Design review of a nanobody against a DUF721 domain-containing protein

A tyrosine near the end of a helix was the only aromatic residue in the site on this target, a DUF721 domain-containing protein from Flavobacteriales. The rest of the site was mostly helical, mixing nonpolar side chains with polar and charged ones. All structures and binding effects described here were computed, not measured.

Target sequence: MGKRDSNMSSLEDSIKRLLKAYKLSDKMIEIDVVKAWPEVMGPLIASKTEEVFLKDSVLLVRLNSSALRQELSYGKPQIIKNMNLYLGHNHIKDVILK

Starting nanobody: QVQLVETGGGSVQAGDSLTLSCAASERSVFKHRIGWYRQVPGKEREPVAALFTLIDIPNYADSVEGRFTISRDNAKNTMYLRMSSLKPEDTAVYYCAALNLGGKDGSVWYWGQGTQVTVSS

The two are predicted to dock like this:
């Protein structure tokens, strides 16, 4: 009985450590993505960017120019490719421009 | 030995037009993002215009939008900055630049040596 209870407690601790590591990893990935946006897109587009974040592998970008938002919408595949190339992994599956 | 070479700078009067050219020594230099920067003595270099080469979407600093046009000729490995309605505050050394992406440590910047543009009243 104690062995089974001990195994469940140890498994819970291991799961908690894994979840904490995943949460830290996810946060580091988002930080890297947010930092990558101005490097990949350049300072002029960055100056028209109000928010950048990553949720469920979707890059969400809010721009303060509707004309720029429309222009960039034609280039979403290249934005994704360039961002993932810079990041070194395929962290981004889609881009939503607001 | 990759080089960017600017040409077309000079002295003009306010209201005039001027076209800058930036020739790249290799086709691969204009791979991802290209653009123009300018620097007034005593100030930091500032971005003027940029272009994503695969999608050809230009973007501009607010101070030059509507007056300047960035473009490229892929066959000649050359990009251009057509500057119209020039003002004395456009006086600066203009640099062309290219960024080749390859990851945080593998991305490479190429810069030209600069060309002077002087706009008199």

Numbering ran sequentially along each chain, not by an antibody scheme. Each candidate was made from the running best, initially the starting nanobody.

R33F/F52N was predicted to bind far more weakly than the running best. In the binder's CDR1, R33 had hydrogen-bonded to the backbone of target E39 and V40, while F52 in CDR2 had rested on target M41 and I45. The candidate could not be placed reliably, but phenylalanine could not have supplied arginine's hydrogen bonds.

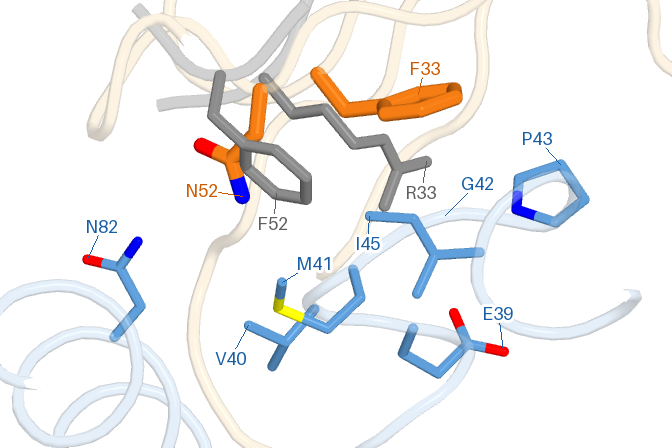
R33F/F52N, with old side chains in gray, new ones in orange, and target residues including E39, V40, M41 and I45 in blue. Each close-up shows one of several predicted models, with close polar atoms joined by dashes; a bond that most other predictions lack is treated as absent in the text.

The model suggested that F52N alone lowered affinity. No dependable structure emerged, though a small amide was probably poor cover for nonpolar target M41 and I45. The milder loss implied that R33F had added harm in the pair.

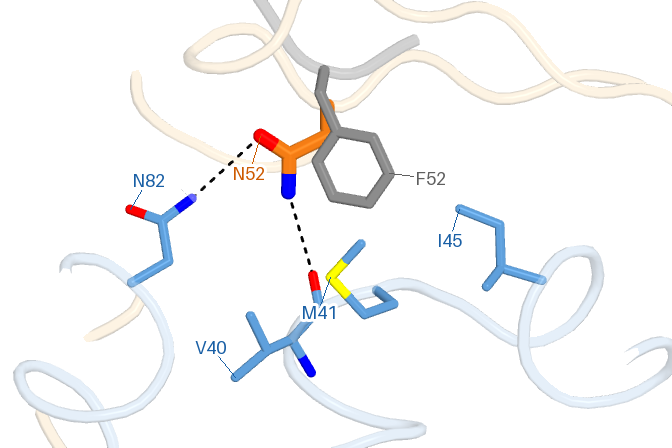
F52N beside target V40, M41 and I45.

It seemed from the prediction that F52L/I57W bound less strongly than the running best. In CDR2, L52 kept target I45 but lost M41, and W57 gave up target L72 while reaching I45 and L68. Binder N59 also lost target I45, so the bulky tryptophan may have rearranged the packing without making up for the smaller leucine.

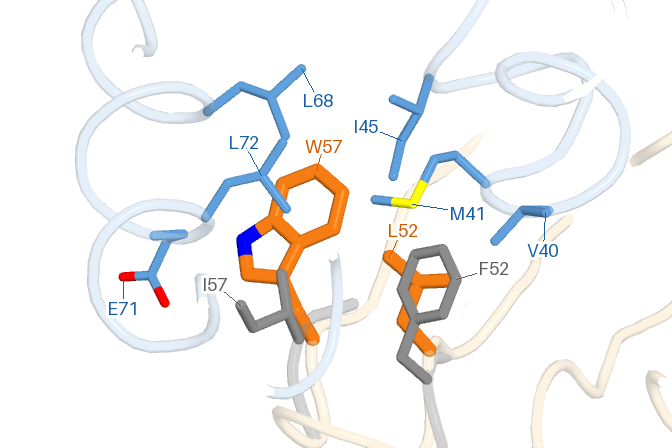
F52L/I57W among target M41, I45, L68, E71 and L72.

S107L, applied to CDR3, yielded a far looser predicted binder. The serine had only grazed target Y86, and the candidate's placement was uncertain, so the contacts did not explain the loss.

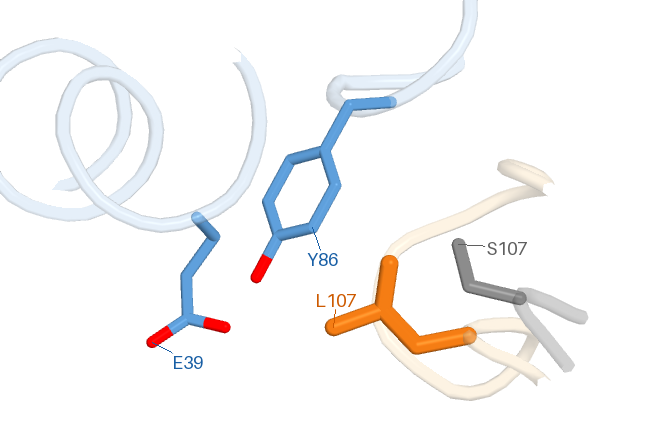
S107L near target E39 and Y86.

With H32Y, the target was expected to be held far more weakly. Binder H32 in CDR1 had leaned on target L85. No trustworthy position was found for the tyrosine, leaving the cause open.

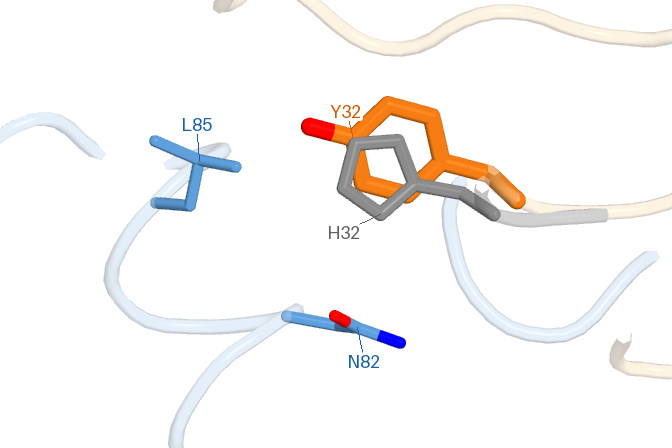
H32Y beside target N82 and L85.

Under R33V/F52M/N59L, the modelled interface became much weaker. The original residues had together covered target E39 through G42, L44 and I45, with N59 of CDR2 against the last two. The new contacts were unresolved; losing both the arginine's hydrogen bonds and the aromatic ring was a plausible cause.

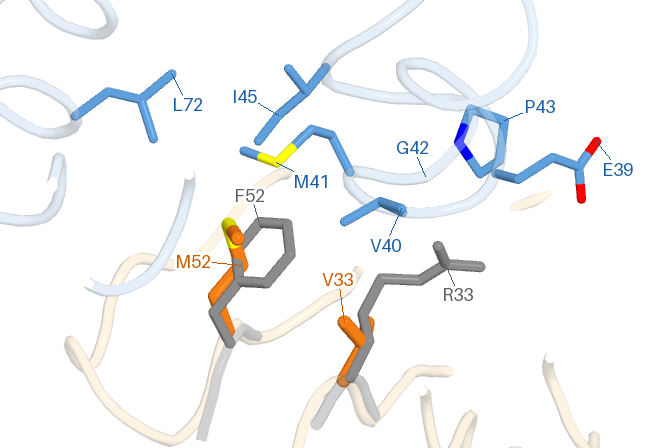
R33V/F52M laid onto the earlier design's pose, near target E39, V40, M41 and I45.

For H32Y/L101Y/G102I, computed binding showed a large loss. In CDR3, L101 had nestled among target V40, N82 and L85, and G102 had skimmed L85. There was no reliable complex, and since H32Y had already done badly alone, the CDR3 replacements could not be judged.

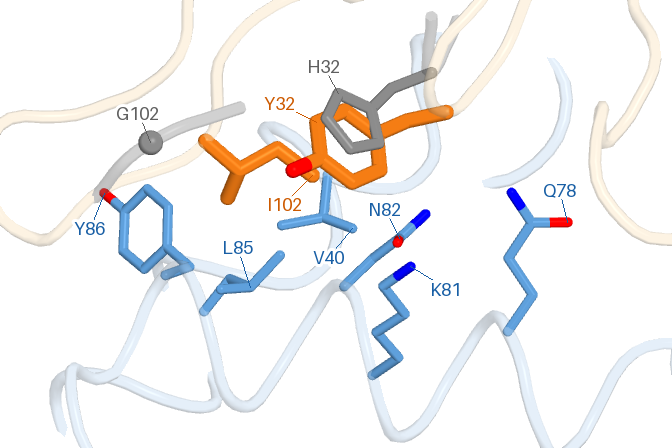
H32Y/G102I near target V40, N82, L85 and Y86.

The model suggested that R33Y/L54F/I57F left affinity lower than before. Besides replacing the arginine, it put rings in CDR2 where L54 had met target Q78 and I57 had met target E71 and L72. Crowding was possible, but the structure was too uncertain to tell.

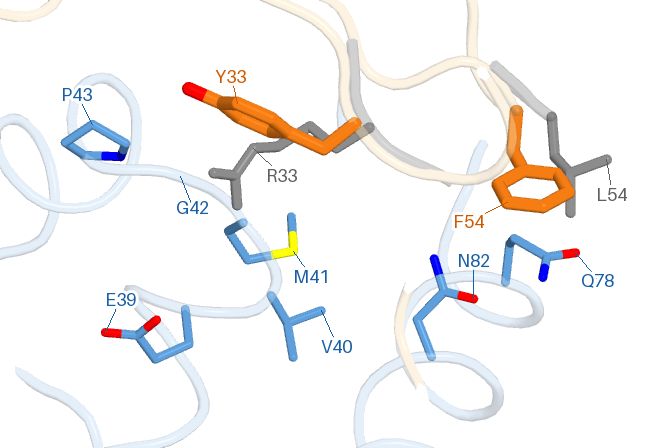
R33Y/L54F near target E39, V40, Q78 and N82.

N59D/G103L appeared in the model to bind far less strongly. Binder N59 had lain against target L44 and I45, and G103 in CDR3 had brushed target L85 and Y86. A charge beside nonpolar side chains may have been costly, though no credible arrangement emerged to support this.

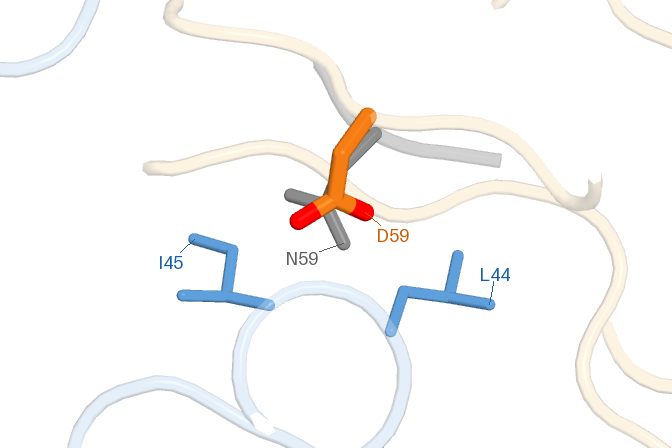
N59D beside target L44 and I45.

L54D yielded a far tighter predicted binder. The CDR2 leucine had merely pressed against target Q78; the aspartate kept that contact and hydrogen-bonded to both Q78 and N82. A carboxylate can accept hydrogen bonds from amide side chains, which likely explained the gain. This candidate became the running best.

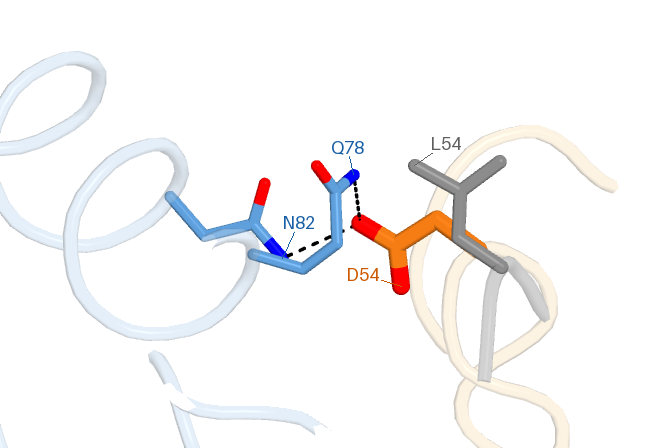
L54D beside target Q78 and N82.

With R33H/F52N, the target was expected to be held much more weakly. Binder H33 only skimmed target V40 through P43, losing the arginine's hydrogen bonds, and the salt bridge from framework D62 to target K48 disappeared. Binder N52 bonded to the backbone of target V40 and M41, apparently too little return for the lost bonds and aromatic packing.

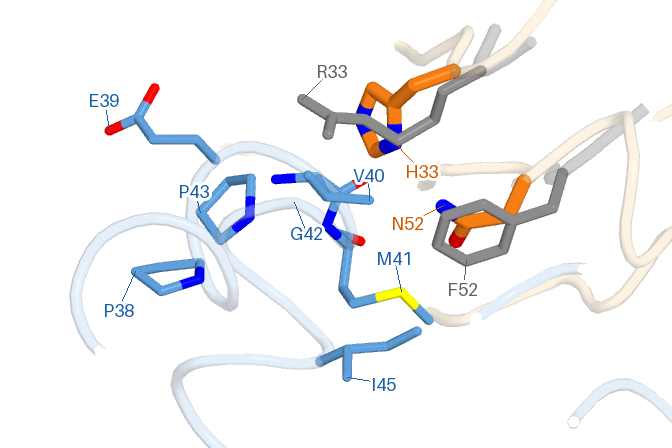
R33H/F52N along target P38 through P43 and I45.

Under H32Y/N59V, the modelled interface became stronger. Binder H32 had by now only grazed target N82 and L85, whereas Y32 settled against V40 and N82 and hydrogen-bonded to the V40 backbone. Binder V59 offered target L44 and I45 a nonpolar partner and also reached K48. Both replacements were carried forward. Given its earlier loss alone, H32Y seemed to depend on L54D, N59V or both, and its own share remained unknown.

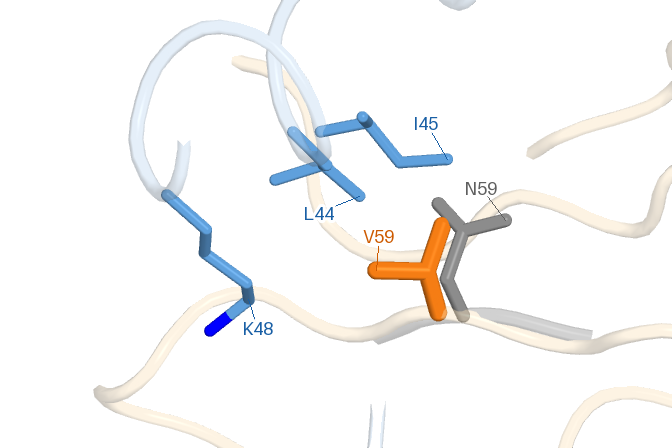
N59V beside target L44, I45 and K48.

For F52N/D105G, computed binding fell below the running best. Binder N52 traded packing against target M41 and I45 for a hydrogen bond to the M41 backbone, and binder L101 lost target L85. Position 105 in CDR3 had no lasting contact before or after, so the missing ring was the likelier cause.

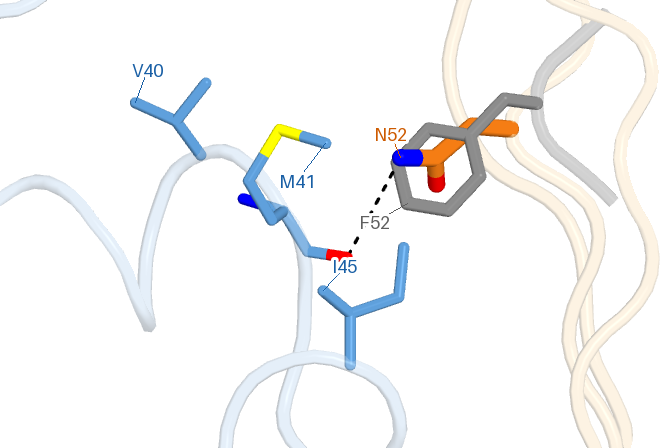
F52N near target V40, M41 and I45.

The model suggested that L99K/G102L/S107L, all in CDR3, left affinity far lower. K99 hydrogen-bonded to the backbone of target E39, L107 met target E39 and Y86, and L102 found no stable partner. Meanwhile binder Y32 and L101 lost their packing against target V40, and binder R33 lost its bond to E39. The new contacts may have displaced more valuable ones.

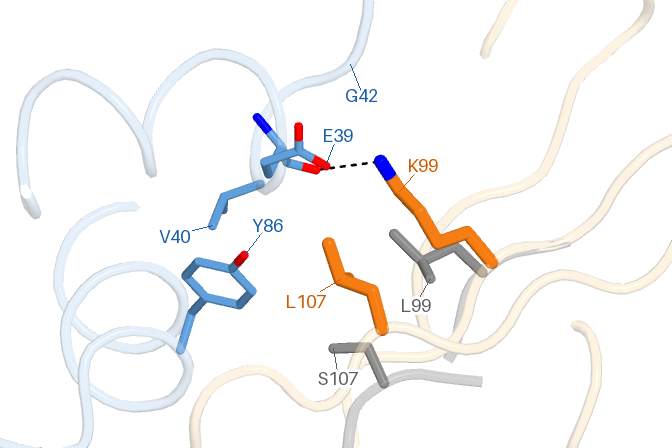
L99K/S107L near target E39, V40 and Y86.

It seemed from the prediction that R33Y/L99Y/G103N bound about as strongly as the running best. Binder Y33 lost the arginine's hydrogen bonds, but Y99 bonded to the backbone of target E39, while N103 stayed peripheral. Framework Y37 and Y60 gained target P43 and K48 respectively, and binder L101 reached target Y86. These gains may have offset the loss, and the candidate was not kept.

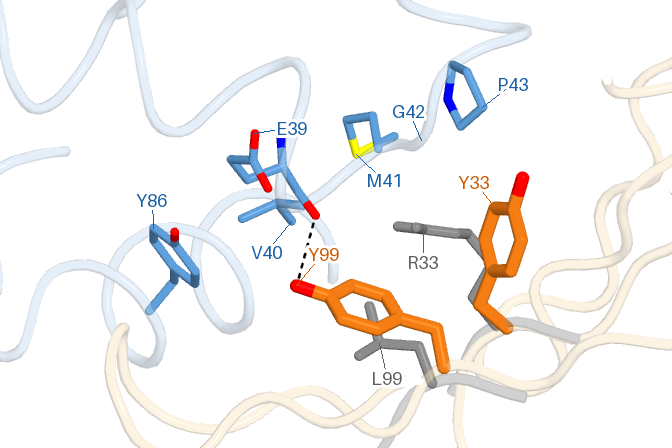
R33Y/L99Y along target E39 through P43 and Y86.

L99F/G102A/G103I yielded a tighter predicted binder. In CDR3, I103 reached target G88 in a loop, while F99 and A102 made only glancing contact, like their predecessors. Binder R33, Y37 and L101 gained packing against target G42, P43 and Y86 respectively. Replacing glycines may have steadied CDR3, though no replacement was tested alone. All three were carried forward.

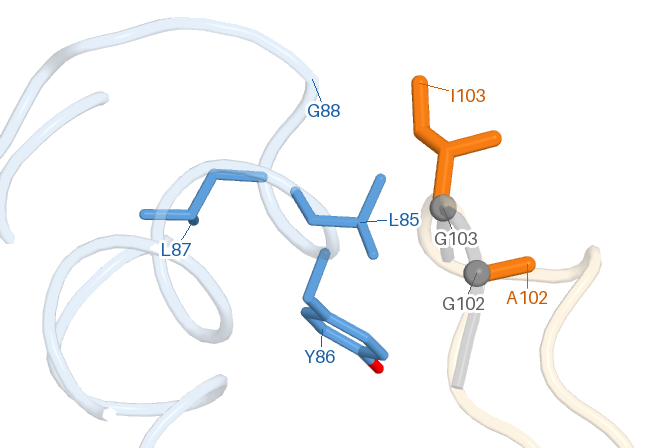
G102A/G103I beside target L85, Y86, L87 and G88.

With R33H/F99K, the target was expected to be held more weakly. Binder K99 formed a salt bridge and a backbone hydrogen bond with target E39, but H33 lost the arginine's bonds to target E39 and V40 and only brushed M41 and G42. The new charge pair apparently did not compensate.

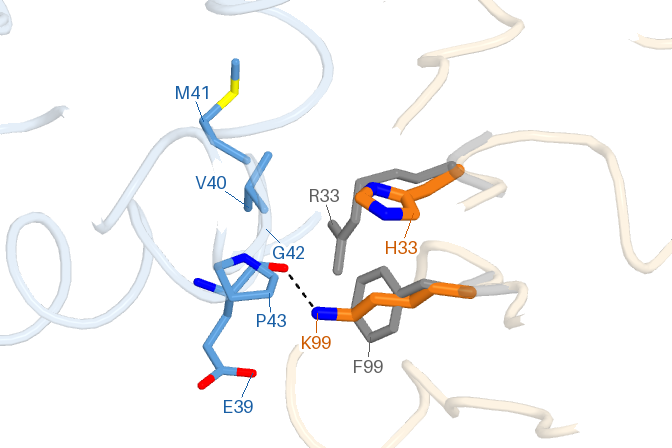
R33H/F99K along target E39 through P43.

The best design overall was H32Y/L54D/N59V/L99F/G102A/G103I, predicted to bind far better than the start, with a confidently modelled interface.

Final sequence: QVQLVETGGGSVQAGDSLTLSCAASERSVFKYRIGWYRQVPGKEREPVAALFTDIDIPVYADSVEGRFTISRDNAKNTMYLRMSSLKPEDTAVYYCAAFNLAIKDGSVWYWGQGTQVTVSS

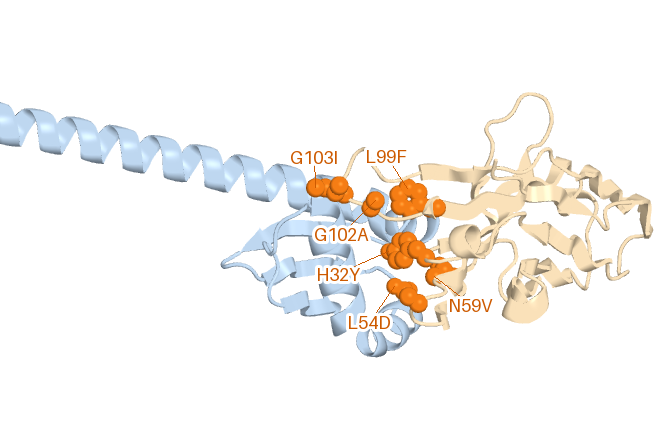
The final complex, with the target pale blue, the binder pale orange and the replaced side chains as orange spheres.

The predictions favored a binder that met the target's polar groups with hydrogen bonds and covered the nonpolar surface beside them. The clearest preference was aspartate at binder position 54, facing target Q78 and N82, the only gain traced to a single replacement. The backbone of target E39 and V40 was best served by donors, binder R33 and, alongside D54 and V59, Y32. Target M41, L44 and I45 suited the binder's aromatic F52 and small nonpolar V59, while binder I57 lay against target E71 and L72. In CDR3, nonpolar L101 and I103 covered target V40, L85, Y86 and G88, and K104, never varied, paired with target D32 and the backbone of Y86.

The predictions argued against replacing binder F52, placing leucine at 107, or introducing H32Y by itself into the starting design. Lysine at 99 and aspartate at 59 appeared only in losing combinations, and candidates without R33 at best broke even. New contacts generally did not improve predicted binding when established ones around target V40 and M41 were given up.